Researcher: The target is a phosphatase from Candidatus Micrarchaeota, possibly a single domain of it. What is the site like?

Modeller: It spans several helices and loops, mixing nonpolar side chains with many charged and polar ones. All structures and binding outcomes here are computational estimates, and none has been measured.

Researcher: The target sequence is: MIKAIIFDFDGVIADSEPAHRKSFNITLKQLGITIPKKLYREKYVGLGSLSIMEDVFRTYNVKRSARFWVRKRMKVFRSLVRRGEVRPVKGFMKFNKLLDRIGMKKIIASGGYKANVSIMLKKLKLDKEFQFISREDVKNRKPNPEALLLAAKRLGVKPSECLVFEDSPYGVEAARRAGMRCVALTTSLDSSYFQRCCVVAKDFREVDLKFLRRMGYR

The starting design, an 88-residue minibinder, is: MKKKLTFDVIDEVASIIYKVTAKNPGLSAAEKLKLIKEALKKAGLGDYGEEFAKDLSKPPTSSFGPPDLVFHVGIIFVAKLRREARKQ

Co-folded model of the target and the binder:
């Protein structure tokens, strides 16, 4: 029986991938680098900022601190958020109201940095509504299940009682390793990237009470 | 002897890759690849193991990727196979 929802943040609550991609290209332009859209999709979707920056620097033989340039990129990203370039994923706000009406426990388990998650939550007026786990709260990144297991622990539920919403194959695999049911949203990647063990939906317009009951809510 | 590319074949290839990566976080990429190729060959999918090995042998992006290079390349490899199967 499902008693709790664990949300990824980027591409699940916040339609933030376009702003993330834009901030990489604004930042890397300072080094004469542009990541082609096709290469970004095929190689970098689902990776953390540091992983992407390190690979770009290796590929283009850049002898600079990847960590320093990740911080520069994050500053650009936050500027885009302040300018309103991030909105909720379609149907999320309605779905979130449904969760409140039925008393569903909910938490965010994000691979993102606390500062970025916080500013986006504040911009979306959700900052008082969610506790969240960020990159800083865990040692291991997805597909390691650490963040999801910590989320279940904080909500006081078993992994088998959790439904995870993800937009990344790394998150889907993390949910599988955690023993949790998972819905993959195609907000960032098409369905070819997702394991059959998860249910696929376009966005939250497809996720209503009937959907939750099919996933094991009573 | 390459089995025809069907979604059931792709799911089996994917399952083998993902299970090896999940069960063996401490093994090197080379050790994980060996286990994957052995399991795929046992399943009659050895040609897909050789194709995966070619994708994995390219200059590594692994120092930067998720904690598991084999899983990362596996995601991309399996997605490629699924897209190819859909065009049939």
């Amino acid at each position: 029986m499902i008693k709790a929802i664990i949300f990824d943040f980027d591409g699940v609550i916040a339609d933030s991938e376009p702003a993330h991609r834009k901030s990489f290209n604004i930042t890397l332009k300072q080094l004469g680098i542009t990541i082609p859209k096709k290469l970004y999709r095929e190689k970098y979707v689902g990776l953390g900022s540091l992983s992407i920056m390190e690979d770009v620097f290796r590929t283009y033989n850049v002898k600079r601190s990847a960590r320093f340039w990740v911080r520069k990129r994050m500053k650009v990203f936050r500027s885009l958020v302040r300018r309103g370039e991030v909105r909720p994923v379609k149907g999320f706000m309605k779905f979130n109201k449904l969760l409140d009406r039925i008393g569903m426990k909910k938490i965010i388990a994000s691979g993102g940095y606390k500062a970025n998650v916080s500013i986006m939550l504040k911009k979306l007026k959700l900052d008082k509504e969610f506790q969240f786990i960020s990159r800083e709260d865990v040692k291991n990144r997805k597909p390691n299940p650490e963040a999801l297991l910590l989320a279940a622990k904080r909500l006081g539920v078993k992994p088998s009682e959790c439904l995870v919403f993800e937009d990344s194959p790394y998150g889907v695999e993390a949910a599988r390793r955690a023993g949790m049911r998972c819905v993959a949203l195609t907000t960032s990647l098409d369905s070819s990237y997702f394991q059959r063990c998860c249910v696929v939906a376009k966005d939250f317009r497809e996720v209503d009470l009937k959907f939750l009951r099919r996933m094991g809510y009573r | 002897m390459k089995k025809k590319l069907t979604f059931d074949v792709i799911d089996e290839v994917a399952s083998i890759i993902y299970k090896v990566t999940a069960k063996n976080p401490g093994l090197s990429a080379a050790e994980k690849l060996k286990l994957i190729k052995e399991a795929l060959k046992k399943a009659g999918l050895g040609d897909y193991g050789e194709e995966f090995a070619k994708d994995l042998s390219k200059p590594p992006t692994s120092s930067f990727g998720p904690p598991d290079l084999v899983f990362h390349v596996g995601i991309i490899f399996v997605a490629k196979l699924r897209r190819e199967a859909r065009k049939q």

How do they meet?

Modeller: Mainly through binder helix 4. Its Phe71, His72 and Ile75 lie around target Pro169 and Tyr170, while its Ala79, Arg82, Arg83 and Arg86 meet the target stretch from Asp190 to Phe194. Binder helix 1 reaches target Arg177, Gln195 and Arg196, and a binder loop runs past target Lys43, Leu47 and Glu54.

Researcher: Each step is compared with the baseline, the best design so far. Estimate whether Phe71Leu with His72Arg improves, impairs or maintains binding.

Modeller: It likely impairs binding severely, so the baseline stands. In helix 4, Phe71 rests against target Pro143, Tyr170 and Glu173, while binder His72 touches target Leu47 and hydrogen-bonds to Tyr170. The variant has no reliable placement. Flat rings may suit this surface, but the pair cannot show which loss matters more.

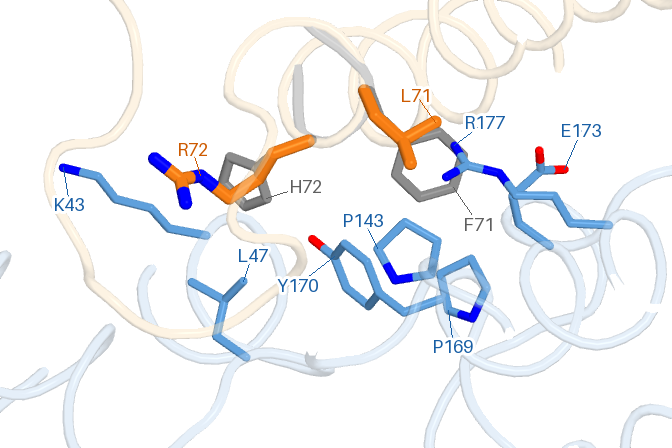
Phe71Leu and His72Arg laid onto the baseline pose near target Leu47, Pro143 and Tyr170, with old side chains gray, new ones orange and target residues blue. Throughout, dashed lines are the polar contacts of just the one model drawn; some don't hold up in repeat predictions, and the text doesn't count them.

Researcher: Is it true that Phe64Tyr with Pro66Ser would leave binding unaffected?

Modeller: Yes, predicted binding is essentially unaffected, and neither loop edit is kept. Binder Tyr64 retains the backbone hydrogen bond to target Ser51 and leans on Leu47 instead of Glu54. Binder Ser66 only grazes target Ser51, where proline lies against Leu47 and Tyr170. The loop seems to tolerate some rearrangement.

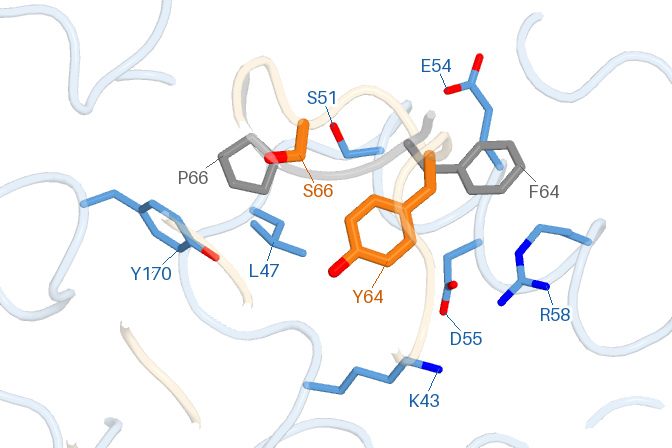
Phe64Tyr and Pro66Ser with target Leu47, Ser51, Glu54 and Tyr170.

Researcher: With Ile75Val, does the binder become less sticky toward the target?

Modeller: No, it is predicted to be about equally sticky, and Ile75 stays. Either side chain reaches from helix 4 to target Pro169, so isoleucine's extra carbon appears to add little.

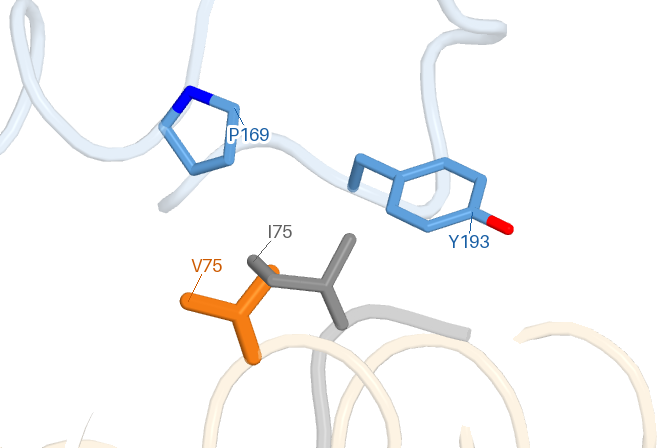
Ile75Val with target Pro169 and Tyr193.

Researcher: Does Tyr18Arg with Phe64Pro improve, impair or maintain binding?

Modeller: It likely improves binding, and both edits enter the baseline. In helix 1, Tyr18 lies against target Gln195, whereas arginine reaches Glu173 and Arg176, close to both an opposite and a like charge. In the loop, Pro64 loses the hydrogen bond to target Ser51 and only brushes Glu54. Binder Phe7 also replaces Asp11 in packing against target Arg196. Proline might usefully stiffen the loop, but the contacts do not clearly explain the gain, and neither edit is isolated.

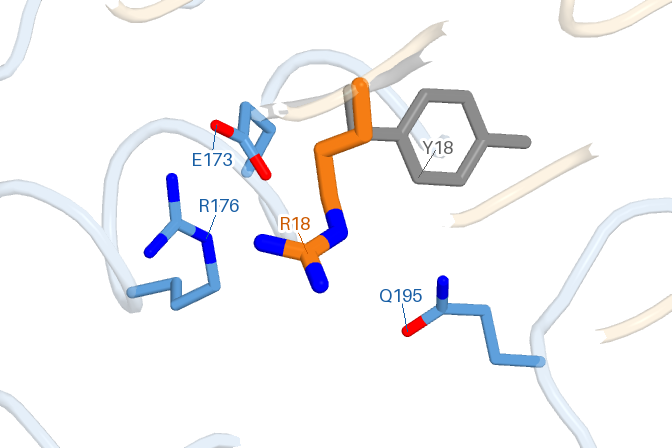
Tyr18Arg with target Glu173, Arg176 and Gln195.

Researcher: Would Pro67Trp with Phe71Glu leave binding unaffected?

Modeller: No, predicted binding drops sharply, and both are discarded. Binder Pro67, in the loop, touches target Arg141 and Pro143, and binder Phe71 sits among target Pro143, Pro169, Tyr170 and Glu173. No dependable pose emerges for the variant. Glutamate would put a negative charge on a largely nonpolar patch beside Glu173, and tryptophan may crowd the loop; either could be responsible.

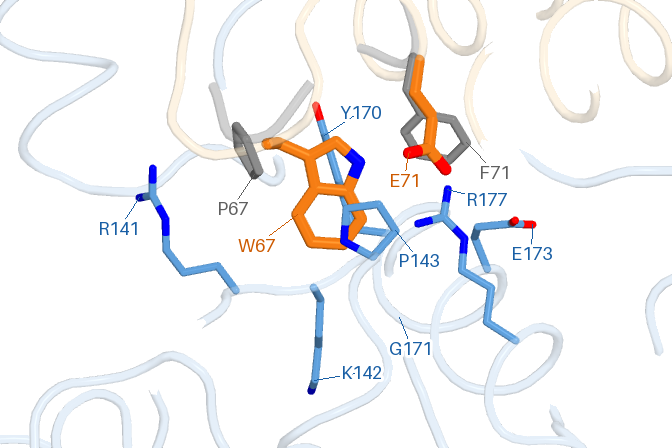
Pro67Trp and Phe71Glu laid onto the baseline pose near target Arg141, Pro143, Tyr170 and Glu173.

Researcher: With Phe71Lys and Arg86Ser, does the binder become less sticky?

Modeller: Yes, far less sticky in the prediction, so the baseline holds. The variant's position is uncertain, but these helix 4 edits remove the Phe71 ring and the arginine that hydrogen-bonds to target Ser191. Lysine might seem a good partner for target Glu173, yet any such attraction apparently fails to cover the combined losses.

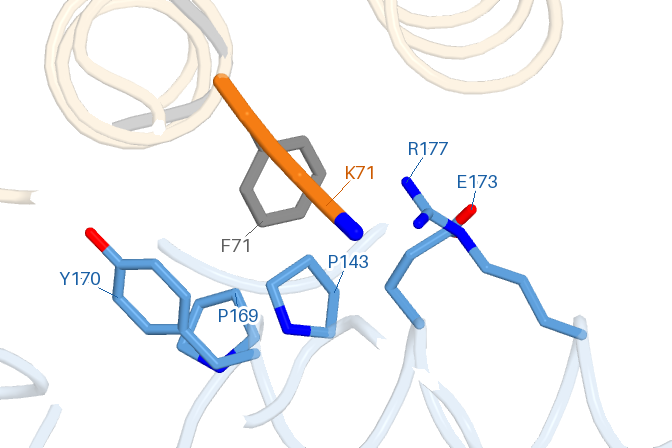
Phe71Lys laid onto the baseline pose near target Pro143, Pro169, Tyr170 and Glu173.

Researcher: Estimate what Phe71Val with Ala79Trp does to binding.

Modeller: It likely impairs binding greatly, and neither is kept. Again the binder cannot be placed with confidence. Its Ala79, in helix 4, fits closely against target Ser192 and Tyr193, where tryptophan may have no room. Valine stays nonpolar but is probably too short to cover the surface that phenylalanine does.

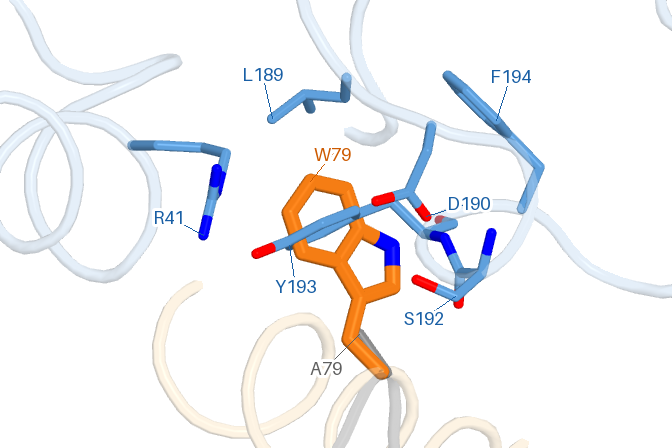
Ala79Trp laid onto the baseline pose near target Asp190, Ser192 and Tyr193.

Researcher: Is it true that Arg18Lys with Ile76Ala would leave binding as it is?

Modeller: No, binding is expected to fall steeply, and the baseline is unchanged. Binder Arg18 lies against target Glu173 and Arg176, while Ile76 in helix 4 scarcely reaches target Glu42. The variant has no trustworthy pose, and those modest contacts do not explain so large a loss. Isoleucine might support the binder's own fold, though the lysine could also matter.

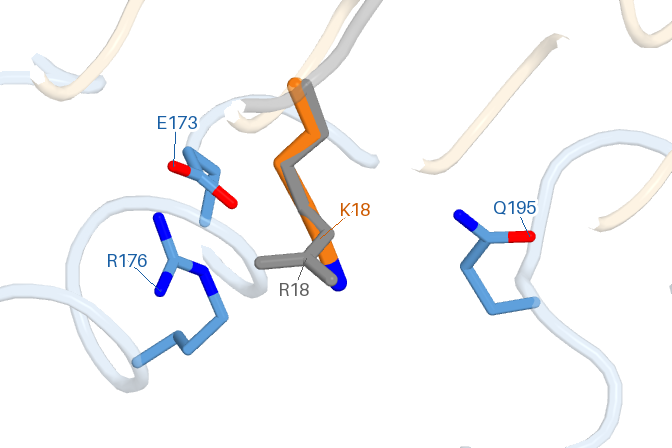
Arg18Lys with target Glu173, Arg176 and Gln195.

Researcher: Does Asp11Glu make the binder less sticky?

Modeller: Yes, it is predicted to be less sticky, so Asp11 remains. This helix 1 aspartate forms a salt bridge with target Arg196. Glutamate instead rests against that arginine and hydrogen-bonds to its backbone. The charge is the same, so the longer side chain probably misplaces the carboxylate for the salt bridge.

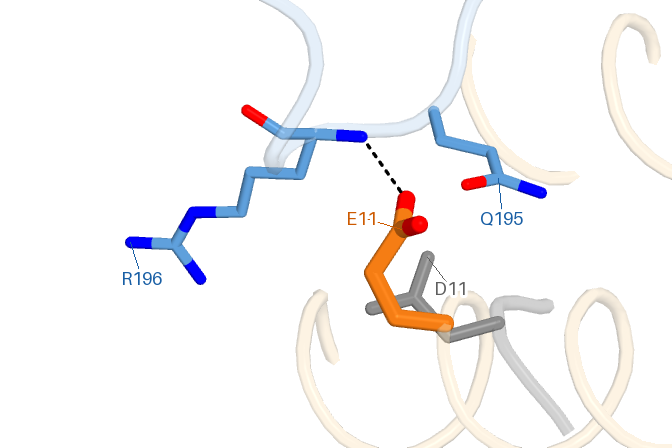
Asp11Glu with target Gln195 and Arg196.

Researcher: Would Ala14Gln with His72Trp improve, impair or maintain binding?

Modeller: It likely impairs binding badly, and both edits are dropped. In helix 1, Gln14 settles against target Gln195, which alanine hardly reaches. Binder Trp72 keeps histidine's contacts with target Leu47 and Tyr170, including the hydrogen bond, adds packing with Lys43 and Asp55, and bonds to the Lys43 backbone. These contacts do not account for the loss: touching more of the target need not mean better predicted binding.

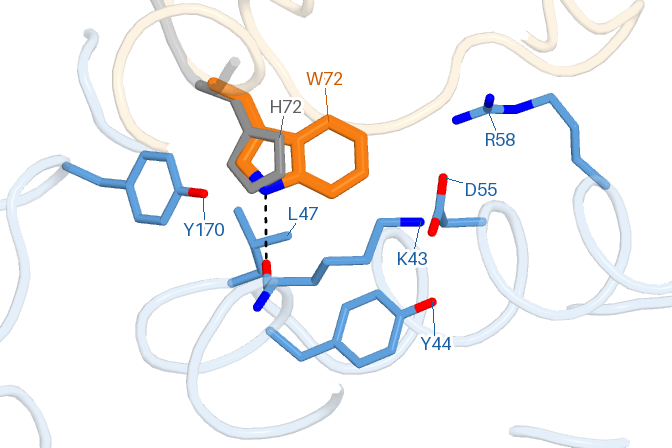
His72Trp with target Lys43, Leu47, Asp55 and Tyr170.

Researcher: Is it true that Pro59Tyr would leave binding unaffected?

Modeller: No, predicted binding rises, and Tyr59 joins the baseline. Proline at this loop position has no lasting contact with the target, whereas tyrosine lies against target Lys43. Elsewhere, binder Pro64 settles onto target Glu54, and binder Pro67 leaves target Pro143. This step isolates the edit. An aromatic ring suits the long carbon chain of lysine, which plausibly explains the gain, although a shift in the loop may contribute.

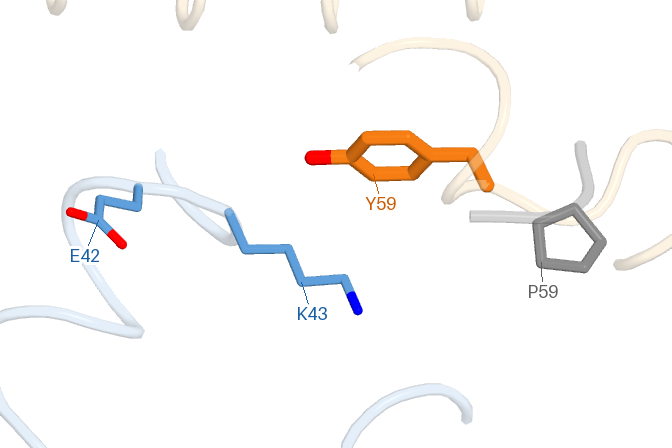
Pro59Tyr with target Glu42 and Lys43.

Researcher: With Arg18Leu and Pro66Phe, does the binder become less sticky?

Modeller: No, it is predicted to become stickier, and both are carried forward. Binder Leu18 only skims target Glu173 and Gln195, but removes the positive charge beside Arg176. In the loop, Phe66 keeps proline's contact with target Leu47 and extends to Asp55. Binder His72 gains target Val45, while binder Pro67 loses target Arg141. Less repulsion, broader loop packing or both could lie behind the gain.

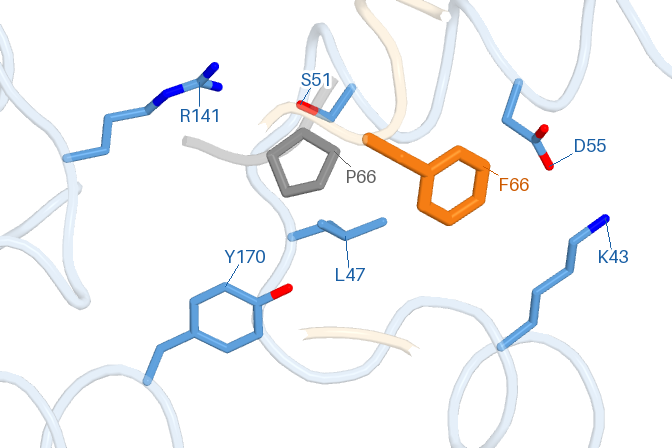
Pro66Phe with target Lys43, Leu47, Asp55 and Tyr170.

Researcher: Estimate whether Leu18Arg with Ile76Pro improves, impairs or maintains binding.

Modeller: It likely impairs binding, so the baseline stays. Binder Arg18 returns to target Glu173 and the like-charged Arg176, and hydrogen-bonds to Gln195. Binder Ile76 now rests on target Val45, whereas proline only brushes Glu42 and Tyr193. Binder His72 loses target Val45 and its bond to the Lys43 backbone, though binder Ile75 gains target Tyr193. Proline may distort helix 4. Arg18 also appears in an earlier favorable step, so it cannot simply be blamed.

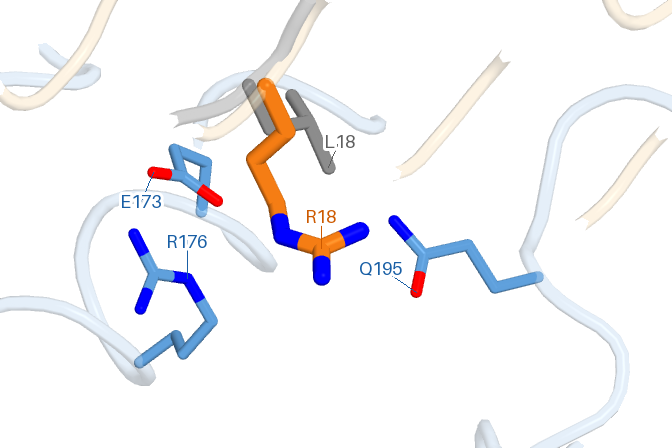
Leu18Arg with target Glu173, Arg176 and Gln195.

Researcher: Would Ala29Pro leave binding unaffected?

Modeller: Yes, computed binding is about the same, and the edit is not adopted. Position 29 is in binder helix 2, and neither residue there makes a persistent contact with the target, which probably explains the indifference.

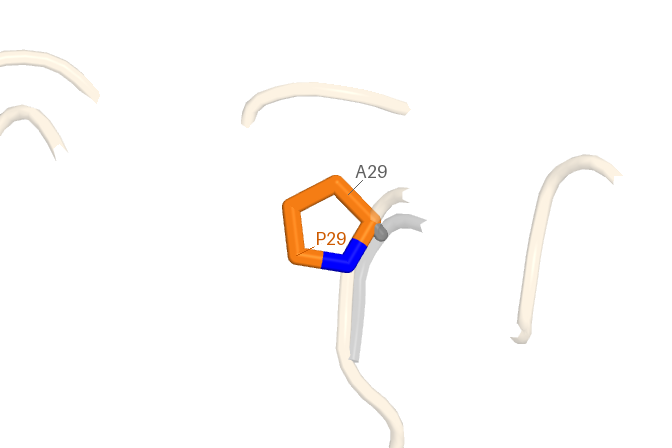
Ala29Pro, with no target residue close enough to be drawn.

Researcher: With Ala79Glu, is the binder less sticky?

Modeller: Yes, it is predicted to be much less sticky, so alanine stays. Binder Glu79 still lies against target Ser192 and Tyr193 and adds a hydrogen bond to Ser192, but brings its negative charge near Asp190. Binder His72 and Ile76 lose target Val45, and binder Arg83 loses its bond to target Ser192, although binder Phe71 gains target Pro169. Repulsion and added bulk probably unsettle helix 4.

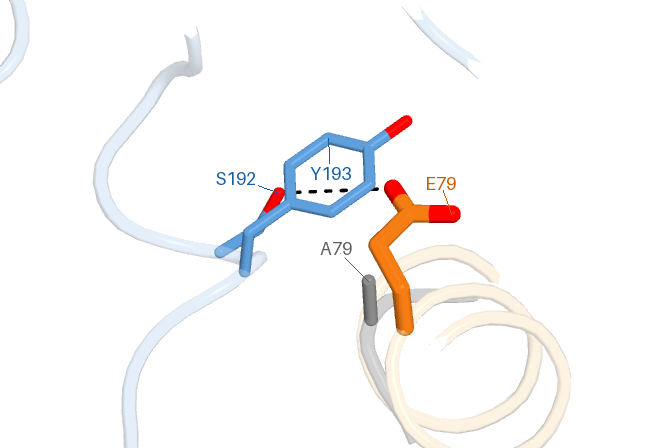
Ala79Glu with target Ser192 and Tyr193.

Researcher: Does Ser15Asn improve, impair or maintain binding?

Modeller: It likely maintains binding, and the baseline keeps serine. Ser15 in helix 1 has no consistent partner on the target, while asparagine hydrogen-bonds to target Gln195. Such a bond may gain little because it replaces bonds to water.

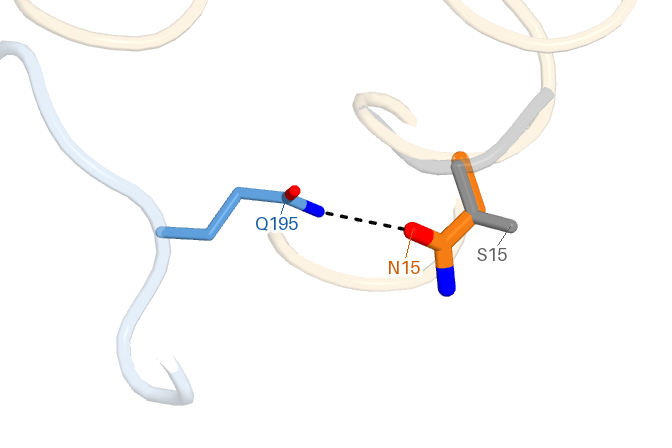
Ser15Asn with target Gln195.

Researcher: Which design is best overall?

Modeller: The one carrying Tyr18Leu, Pro59Tyr, Phe64Pro and Pro66Phe. Its predicted binding is far better than the starting design's, and its interface is modelled with confidence.

Its sequence is: MKKKLTFDVIDEVASIILKVTAKNPGLSAAEKLKLIKEALKKAGLGDYGEEFAKDLSKYPTSSPGFPDLVFHVGIIFVAKLRREARKQ

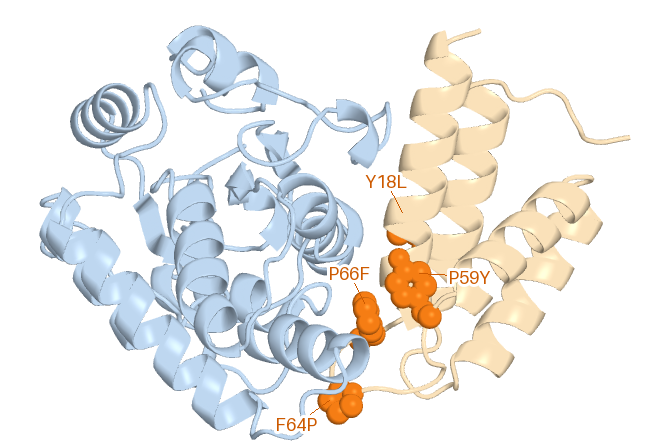
The whole final complex, with the target pale blue, the binder pale orange and side chains that differ from the start as orange spheres.

Researcher: What does this target want from a binder?

Modeller: The predictions favor keeping helix 4 as the core. That means Phe71 against target Pro143, Tyr170 and Glu173, His72 hydrogen-bonded to target Tyr170, and a small Ala79 against target Ser192 and Tyr193. Binder position 75 accepts isoleucine or valine, and Ile76 covers target Val45. Binder Arg82, Arg83 and Arg86 supply hydrogen bonds around target Ser192, though none is tested alone.

Around that core, they favor an aromatic residue at binder position 59 against target Lys43, and aspartate over glutamate at binder position 11 for target Arg196. Binder Pro64 by target Glu54, Phe66 over target Leu47 and Asp55, and an uncharged binder Leu18 are supported only through paired edits.

They disfavor an acidic side chain at binder position 79, and possibly bulk there too. Every variant replacing binder Phe71, His72 or Ile76 also fares worse, always alongside another edit, so the cautious choice is to preserve them and seek extra packing from the loop.